# Designing an antibody Fv against a small soluble extracytoplasmic protein

Target, a small soluble extracytoplasmic protein from Paracoccaceae: MAVLRRLAPIAFAIATTAAASAAFAQEGADGVQIELNRADQRDDACQLVFVARNDGAAGLDQLALEMVLFDRDGGVAKLTLLDFQALPAGRTRVRSFDMQGLDCASLGRVLVNATATCEPQDAPGCTDMTLESRLDEIEVLQ

Starting Fv, with VH and VL each numbered sequentially: VH: EVQLQQSGAELVKPGASVKISCKASGYNFLISDMNWVKQSRGKSLEWIGYIDPFSGKTNYNQRFKGKATLTVDKSSSTAYIQLNSLTSEDSAVYYCARDNYSGPSSLAYWGQGTSVTVSS VL: DIVMTQTTSSLSASLGDRVTISCRASQDISGYLNWYQQKPDGTVKLLLYYANNLQSGVPSRFSGSGSGTDYSLTISNLEPEDIATYYCQQSSKTPDTFGGGTKLEIK

Predicted starting complex, target first:
Amino acid sequence: MAVLRRLAPIAFAIATTAAASAAFAQEGADGVQIELNRADQRDDACQLVFVARNDGAAGLDQLALEMVLFDRDGGVAKLTLLDFQALPAGRTRVRSFDMQGLDCASLGRVLVNATATCEPQDAPGCTDMTLESRLDEIEVLQ
Amino acid sequence: EVQLQQSGAELVKPGASVKISCKASGYNFLISDMNWVKQSRGKSLEWIGYIDPFSGKTNYNQRFKGKATLTVDKSSSTAYIQLNSLTSEDSAVYYCARDNYSGPSSLAYWGQGTSVTVSS
Amino acid sequence: DIVMTQTTSSLSASLGDRVTISCRASQDISGYLNWYQQKPDGTVKLLLYYANNLQSGVPSRFSGSGSGTDYSLTISNLEPEDIATYYCQQSSKTPDTFGGGTKLEIK
């Protein structure tokens, strides 16, 4: 019976992940936090699932981000808009986006190219916005 | 406001080709797929395919492979469909329709339609 | 291909009525069901997307419901401008396919 305790290698990998997570978690005290949570292949589209949390006291009536998607070779594969809609103060919303013509396995990075709409413009979440990825295989850039 | 303005009606002979334009305005042409839809007289709508204006990548309904070719001109924000080897079965109204952005796929905005009549 | 069936091809109703139009898919489409209105002049508009989401600028008297293979469009308080043909469309699996349409007439 070969039962081995392998806490050290797994703990080390978790520790490096925890360090990265801690660096991203500190920016959410008064702004908007957006996490790429899942990428699911659906027919000819890659569905990206984002979790958006508004930690601010002021809600957003509208948030839309222009995004550039890169393949794993660094080539620009798609330009699109992510419409997060309203993000009420203190609330979390899950938004899913279908990237037609993309294979999830070919996707390497997602860049926030511009804020297309953020209303009201004076809300803290319009300027204090952090995006991150939970997925090892897909990076999110700002 | 989003507008899709299509070229005018076409009367063509069997065996000819026709190219229909769809000029987009009121949004960034490159960030949303452009679809084409056929409607024969008295019949339902048929999806022809889409083109991603940024990459030029296309996806065709198999029924229209070889019949239809989708292209774009980025500099004029115009999408095109070319229909080849026309027969009376190709007589229809052709619509361009812009996809919703990256939300669940739907045809959010439509052109006014272009009538193609193939007369023998 | 996924076949979309609108059993009722023509429907007649009075102003102020509540009208329901049915649409059935040949397989589960997981809510990827859109509704379009085509006016007599050929103008086409998206009414509802992903089964029950109202498109911007569409009156709230339009609503959608359903899941799996069975979907419906409801128009409450029918108005004269609702004279049109209504099409369902699935966008779950390529090729996208439309129902045969339901023509709505007002008595």

Every structure and binding effect described here is a computer prediction, not a measurement.

## VH Leu30Phe, VL Tyr32Phe and VL Thr94Val

VH Leu30 (CDR-H1) grazes target Leu79. VL Tyr32 (CDR-L1) hydrogen-bonds to target Arg42, Gln47 and Asp98, and VL Thr94 (CDR-L3) to Asp43. What happens when all three change?

Prediction: The mutant is predicted to bind far worse than the starting design, which remains the current lead. No reliable pose emerges. Removing two hydrogen-bonding hydroxyls may contribute, but the changes cannot be separated.

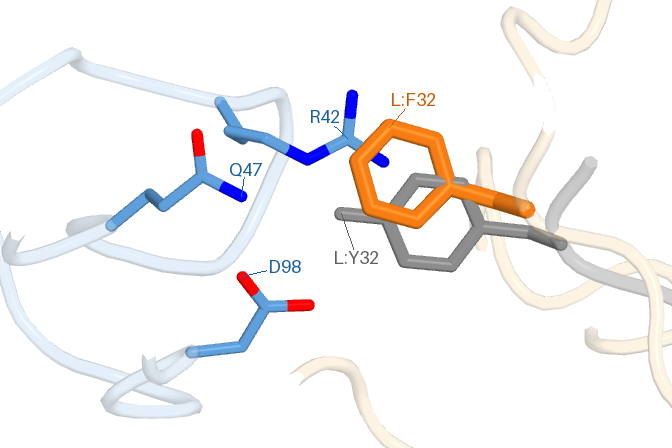
VL Tyr32Phe, old side chain gray and new orange, with target Arg42, Gln47 and Asp98 in blue. Here and below, any dashes link polar atoms that lie close in one sampled model; some don't hold up in repeat predictions, and the text doesn't count them.

## VH Ser102Tyr

In CDR-H3, Ser102 hydrogen-bonds to the backbone of target Leu81, rests against Phe97 and Met99, and pairs backbone to backbone with Asp98. How does tyrosine fare here?

Prediction: It is predicted to bind worse. Tyr102 lies against target Asp83 instead, and VH Tyr101 gains a backbone bond there. The large ring probably pulls the loop off the Asp98 strand.

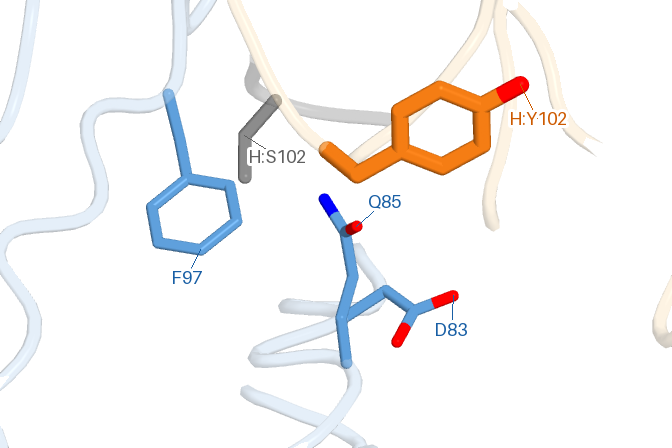
VH Ser102Tyr, with the old binder overlaid on the new pose, near target Asp83, Gln85 and Phe97.

## VH Gly103Ile

Gly103 in CDR-H3 only brushes target Ser96, Phe97 and Asp98. What does a branched side chain do?

Prediction: This mutant is predicted to bind better and becomes the current lead. Ile103 makes no lasting target contact, so contacts do not explain the gain. Replacing flexible glycine may steady the loop.

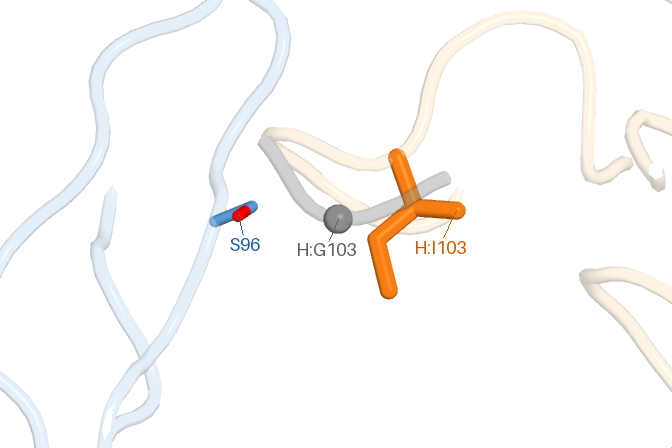
VH Gly103Ile beside target Ser96.

## VH Phe54Tyr, VH Ser105Asp and VL Ser91Tyr

VH Phe54 (CDR-H2) sits against target Val76 and Leu79, VH Ser105 (CDR-H3) skims Gln100, and the VL Ser91 backbone (CDR-L3) hydrogen-bonds to Arg42. How do the replacements compare?

Prediction: Together they are predicted to bind worse. The contacts stay the same and offer no explanation.

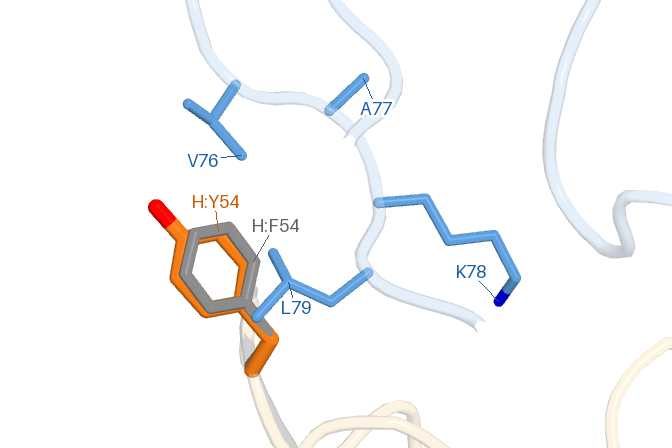
VH Phe54Tyr with target Val76, Ala77, Lys78 and Leu79.

## VH Ser55Gly, VL Tyr50Ala and VL Thr94Pro

VH Ser55 (CDR-H2) grazes target Ala77, VL Tyr50 (CDR-L2) has no stable contact, and VL Thr94 holds target Asp43 through both backbone and side chain. What follows from changing them?

Prediction: The resulting Fv is predicted to bind worse. Pro94 touches target Asp44, but both Asp43 bonds vanish, as does the bond from VL Tyr32 to Arg42. Proline lacks both a hydroxyl and a backbone NH, which may account for part of the loss.

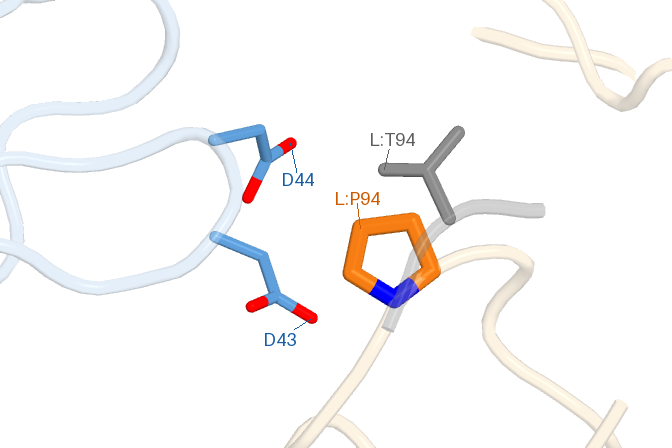
VL Thr94Pro beside target Asp43 and Asp44.

## VH Asn28Arg and VH Ile31Phe

In CDR-H1, Asn28 scarcely reaches target Glu66, while Ile31 lies on Leu79, Thr80 and Leu81. What do a positive charge and an aromatic ring bring?

Prediction: With both, the Fv is predicted to bind better, and they join VH Ile103 in the current lead. Arg28 forms a salt bridge with target Glu66, Phe31 covers Glu66, Leu79 and Thr80, and VH Leu30 settles onto Leu79. Charge pairing and broader packing could both contribute.

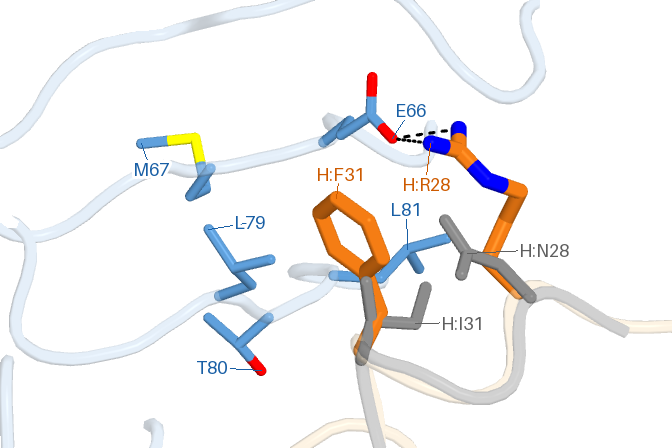
VH Asn28Arg and Ile31Phe with target Glu66, Leu79, Thr80 and Leu81.

## VH Ser32His, VL Ser92Asp and VL Thr94Tyr

VH Ser32 (CDR-H1) has no regular target partner. In CDR-L3, Ser92 brushes target Asp43 and Thr94 bonds to it twice. How does this combination fare?

Prediction: It is predicted to bind worse, despite a salt bridge from VL Asp92 to target Arg42. VL Tyr94 leaves target Asp43 to touch Asp44 and bond to Gln100, while VH Asp99 loses its own Gln100 bond. That exchange may be unfavorable.

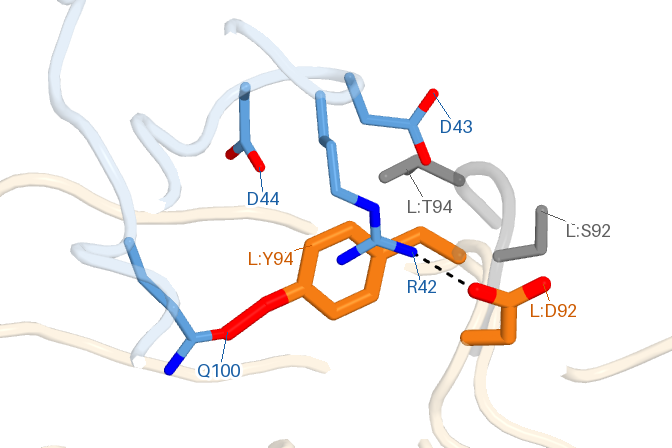
VL Thr94Tyr and Ser92Asp with target Arg42, Asp43, Asp44 and Gln100.

## VH Ser32His and VL Thr94Tyr

What if the unengaged VH Ser32 and VL Thr94, the partner of target Asp43, change as before while VL Ser92 stays?

Prediction: Now the mutant is predicted to bind far worse than the current lead. Tyr94 makes the same exchange. VH Ile103 gains packing, but VH Leu30 and Pro104 lose theirs. The previous mutant differs only by VL Asp92, so its salt bridge probably softens the loss there.

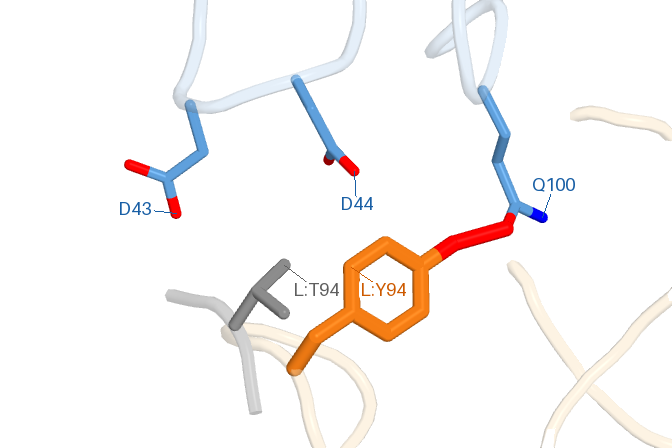
VL Thr94Tyr with target Asp43, Asp44 and Gln100.

## VL Ser91Asp and VL Thr94Tyr

In the current lead, Ser91 makes no persistent contact, and Thr94 holds target Asp43. What does this pairing do?

Prediction: This Fv is predicted to bind worse. Tyr94 keeps the backbone bond to target Asp43 and reaches Gln100, and the Asp91 backbone bonds to target Arg42. However, the side-chain bond to Asp43 disappears, VL Tyr32 loses its Arg42 bond, and VH Pro104 leaves target Asp98. These losses may outweigh the gains.

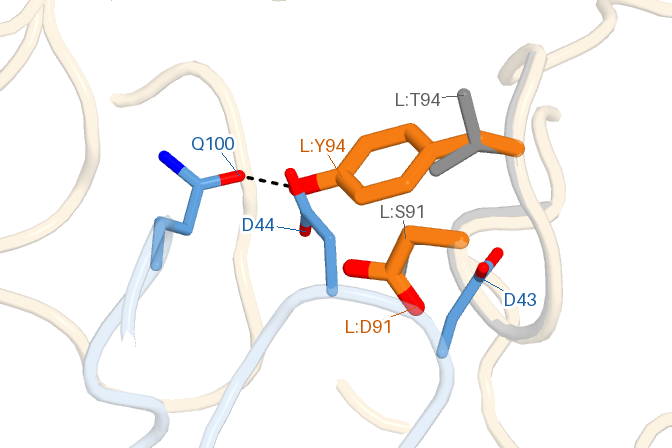
VL Thr94Tyr and Ser91Asp with target Asp43, Asp44 and Gln100.

## VH Phe31Trp and VL Thr94Ile

VH Phe31 covers target Glu66, Leu79 and Thr80, and VL Thr94 bonds to Asp43. What comes of a larger ring and a nonpolar substitute for threonine?

Prediction: The mutant is predicted to bind about equally well, so the current lead stays. Trp31 adds contacts with target Val68 and Leu81, though VH Leu30 leaves Leu79. Ile94 touches target Asp44 and keeps only the backbone bond to Asp43. The changes may each be neutral or may cancel.

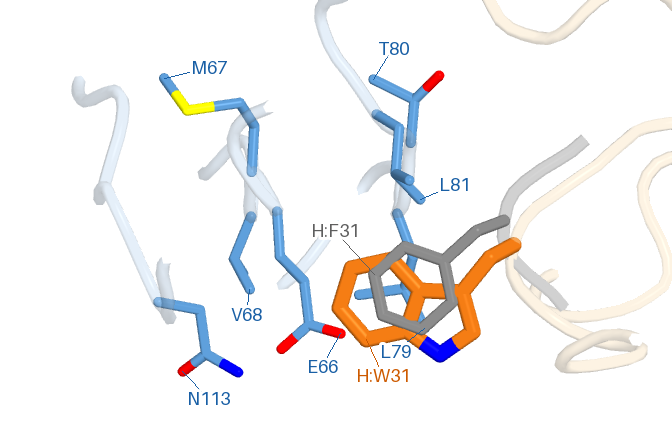
VH Phe31Trp with target Glu66, Val68, Leu79, Thr80 and Leu81.

## VH Ser32His, VH Tyr101Asn and VH Ser102Ile

Ser32 lacks a steady contact. In CDR-H3, Tyr101 leans on target Leu81, while Ser102 now touches target Phe97 and bonds to Thr80 and the Asp98 backbone. What happens when all three are replaced?

Prediction: The mutant is predicted to bind better, and all three changes enter the current lead. His32 packs against target Leu81, Asn101 bonds to target Thr80 and the Leu81 backbone, and Ile102 preserves the backbone pairing, although VL Tyr32 loses target Arg42. The three appear to redistribute packing and hydrogen bonding, and none can be credited alone.

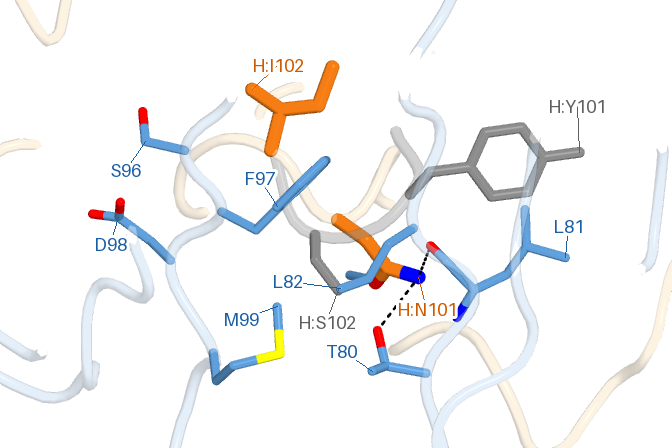
VH Ser102Ile and Tyr101Asn with target Thr80, Leu81, Phe97 and Asp98.

## VH Tyr50Leu and VH Ser105Tyr

Tyr50 (CDR-H2) hydrogen-bonds to target Asp44 and the Gly101 backbone and rests on Gln100, which VH Ser105 grazes. What if one tyrosine goes and another arrives?

Prediction: The Fv is predicted to bind far worse. Both new residues touch target Gln100, but Tyr50's hydrogen bonds are gone. VH Asp33 and Asp99 also lose their Gln100 bonds, and VH Ile102 unpairs from target Asp98. Packing apparently cannot replace this polar network.

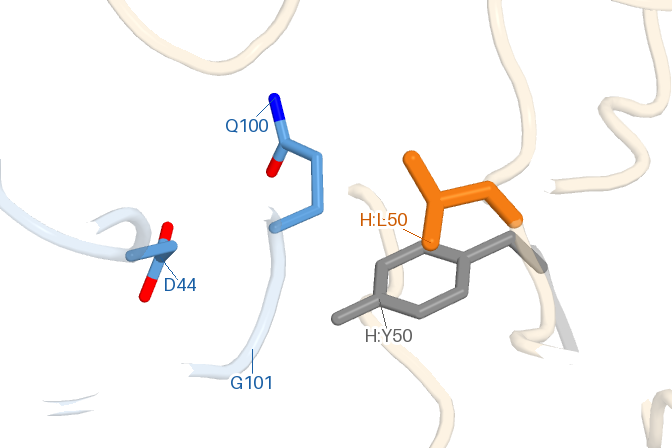
VH Tyr50Leu with target Asp44, Gln100 and Gly101.

## VH Phe31Asn and VH Lys57His

Phe31 lies across target Glu66, Leu79 and Thr80, and Lys57 (CDR-H2) bonds to the backbone of target Gly101. How do asparagine and histidine compare?

Prediction: With these changes, the Fv is predicted to bind far worse. Asn31 bonds to target Glu66 but leaves Leu79, and His57 merely touches target Gly101. The pose moves, and VH Leu30, Asp99 and Ile102 lose interactions with target Leu79, Gln100 and Asp98, respectively. Either change could have loosened an anchor.

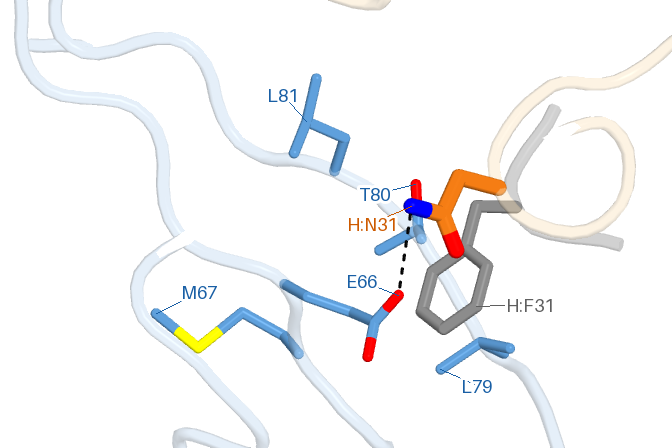
VH Phe31Asn with target Glu66, Leu79, Thr80 and Leu81.

## VL Tyr49Asn

This framework tyrosine only just reaches target Gln85. What does a smaller, polar residue do?

Prediction: The mutant is predicted to bind worse. Asn49 makes no stable target contact. The backbone bond to target Asp98 passes from VH Ile102 to Asn101, while VH Pro104 loses its packing and VL Tyr32 its hydrogen bond there. The tyrosine may help hold CDR-H3 in register.

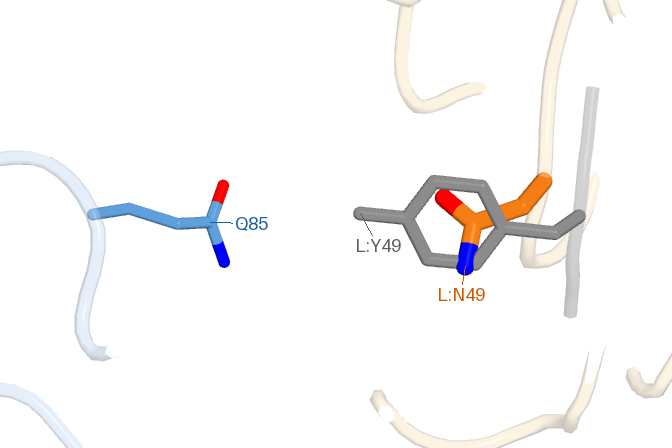
VL Tyr49Asn near target Gln85.

## What this target wants from a binder

The best design carries VH Asn28Arg, Ile31Phe, Ser32His, Tyr101Asn, Ser102Ile and Gly103Ile, with VL unchanged. It is predicted to bind far better than the start, through a confidently modelled interface.

Final sequence: VH: EVQLQQSGAELVKPGASVKISCKASGYRFLFHDMNWVKQSRGKSLEWIGYIDPFSGKTNYNQRFKGKATLTVDKSSSTAYIQLNSLTSEDSAVYYCARDNNIIPSSLAYWGQGTSVTVSS VL: DIVMTQTTSSLSASLGDRVTISCRASQDISGYLNWYQQKPDGTVKLLLYYANNLQSGVPSRFSGSGSGTDYSLTISNLEPEDIATYYCQQSSKTPDTFGGGTKLEIK

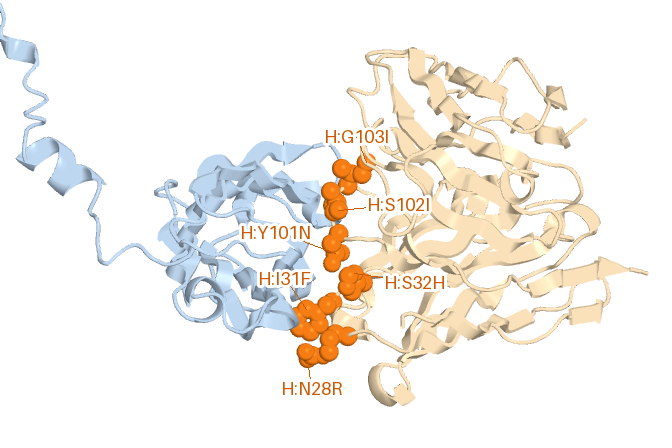
The final complex, with the target pale blue, the binder pale orange and changed side chains as orange spheres.

Along target Glu66 and Leu79 to Leu81, the predictions favor a positive charge at VH 28, an aromatic ring at 31, histidine at 32 and a small hydrogen-bonding amide at 101, all supported only in combinations. They also favor isoleucine over glycine at VH 103, and backbone pairing between VH 102 and target Asp98, which serine and isoleucine allow but tyrosine disrupts.

The rest of the modelled interface is retained from the start. VH Asp33 and Asp52 pair with target Lys78, and VH Phe54 covers the hydrophobic Val76 and Leu79. VH Tyr50, Lys57, Asn59 and Asp99 supply hydrogen bonds around target Asp44, Gln100 and Gly101. At VL 94, the predictions favor a compact, branched residue whose backbone bonds to target Asp43.

They disfavor the tested combinations that place proline or tyrosine at VL 94, remove the hydroxyl at VH 50 or VL 32, or remove the ring at VH 31. They also favor keeping VL Tyr49, however little of the target it touches.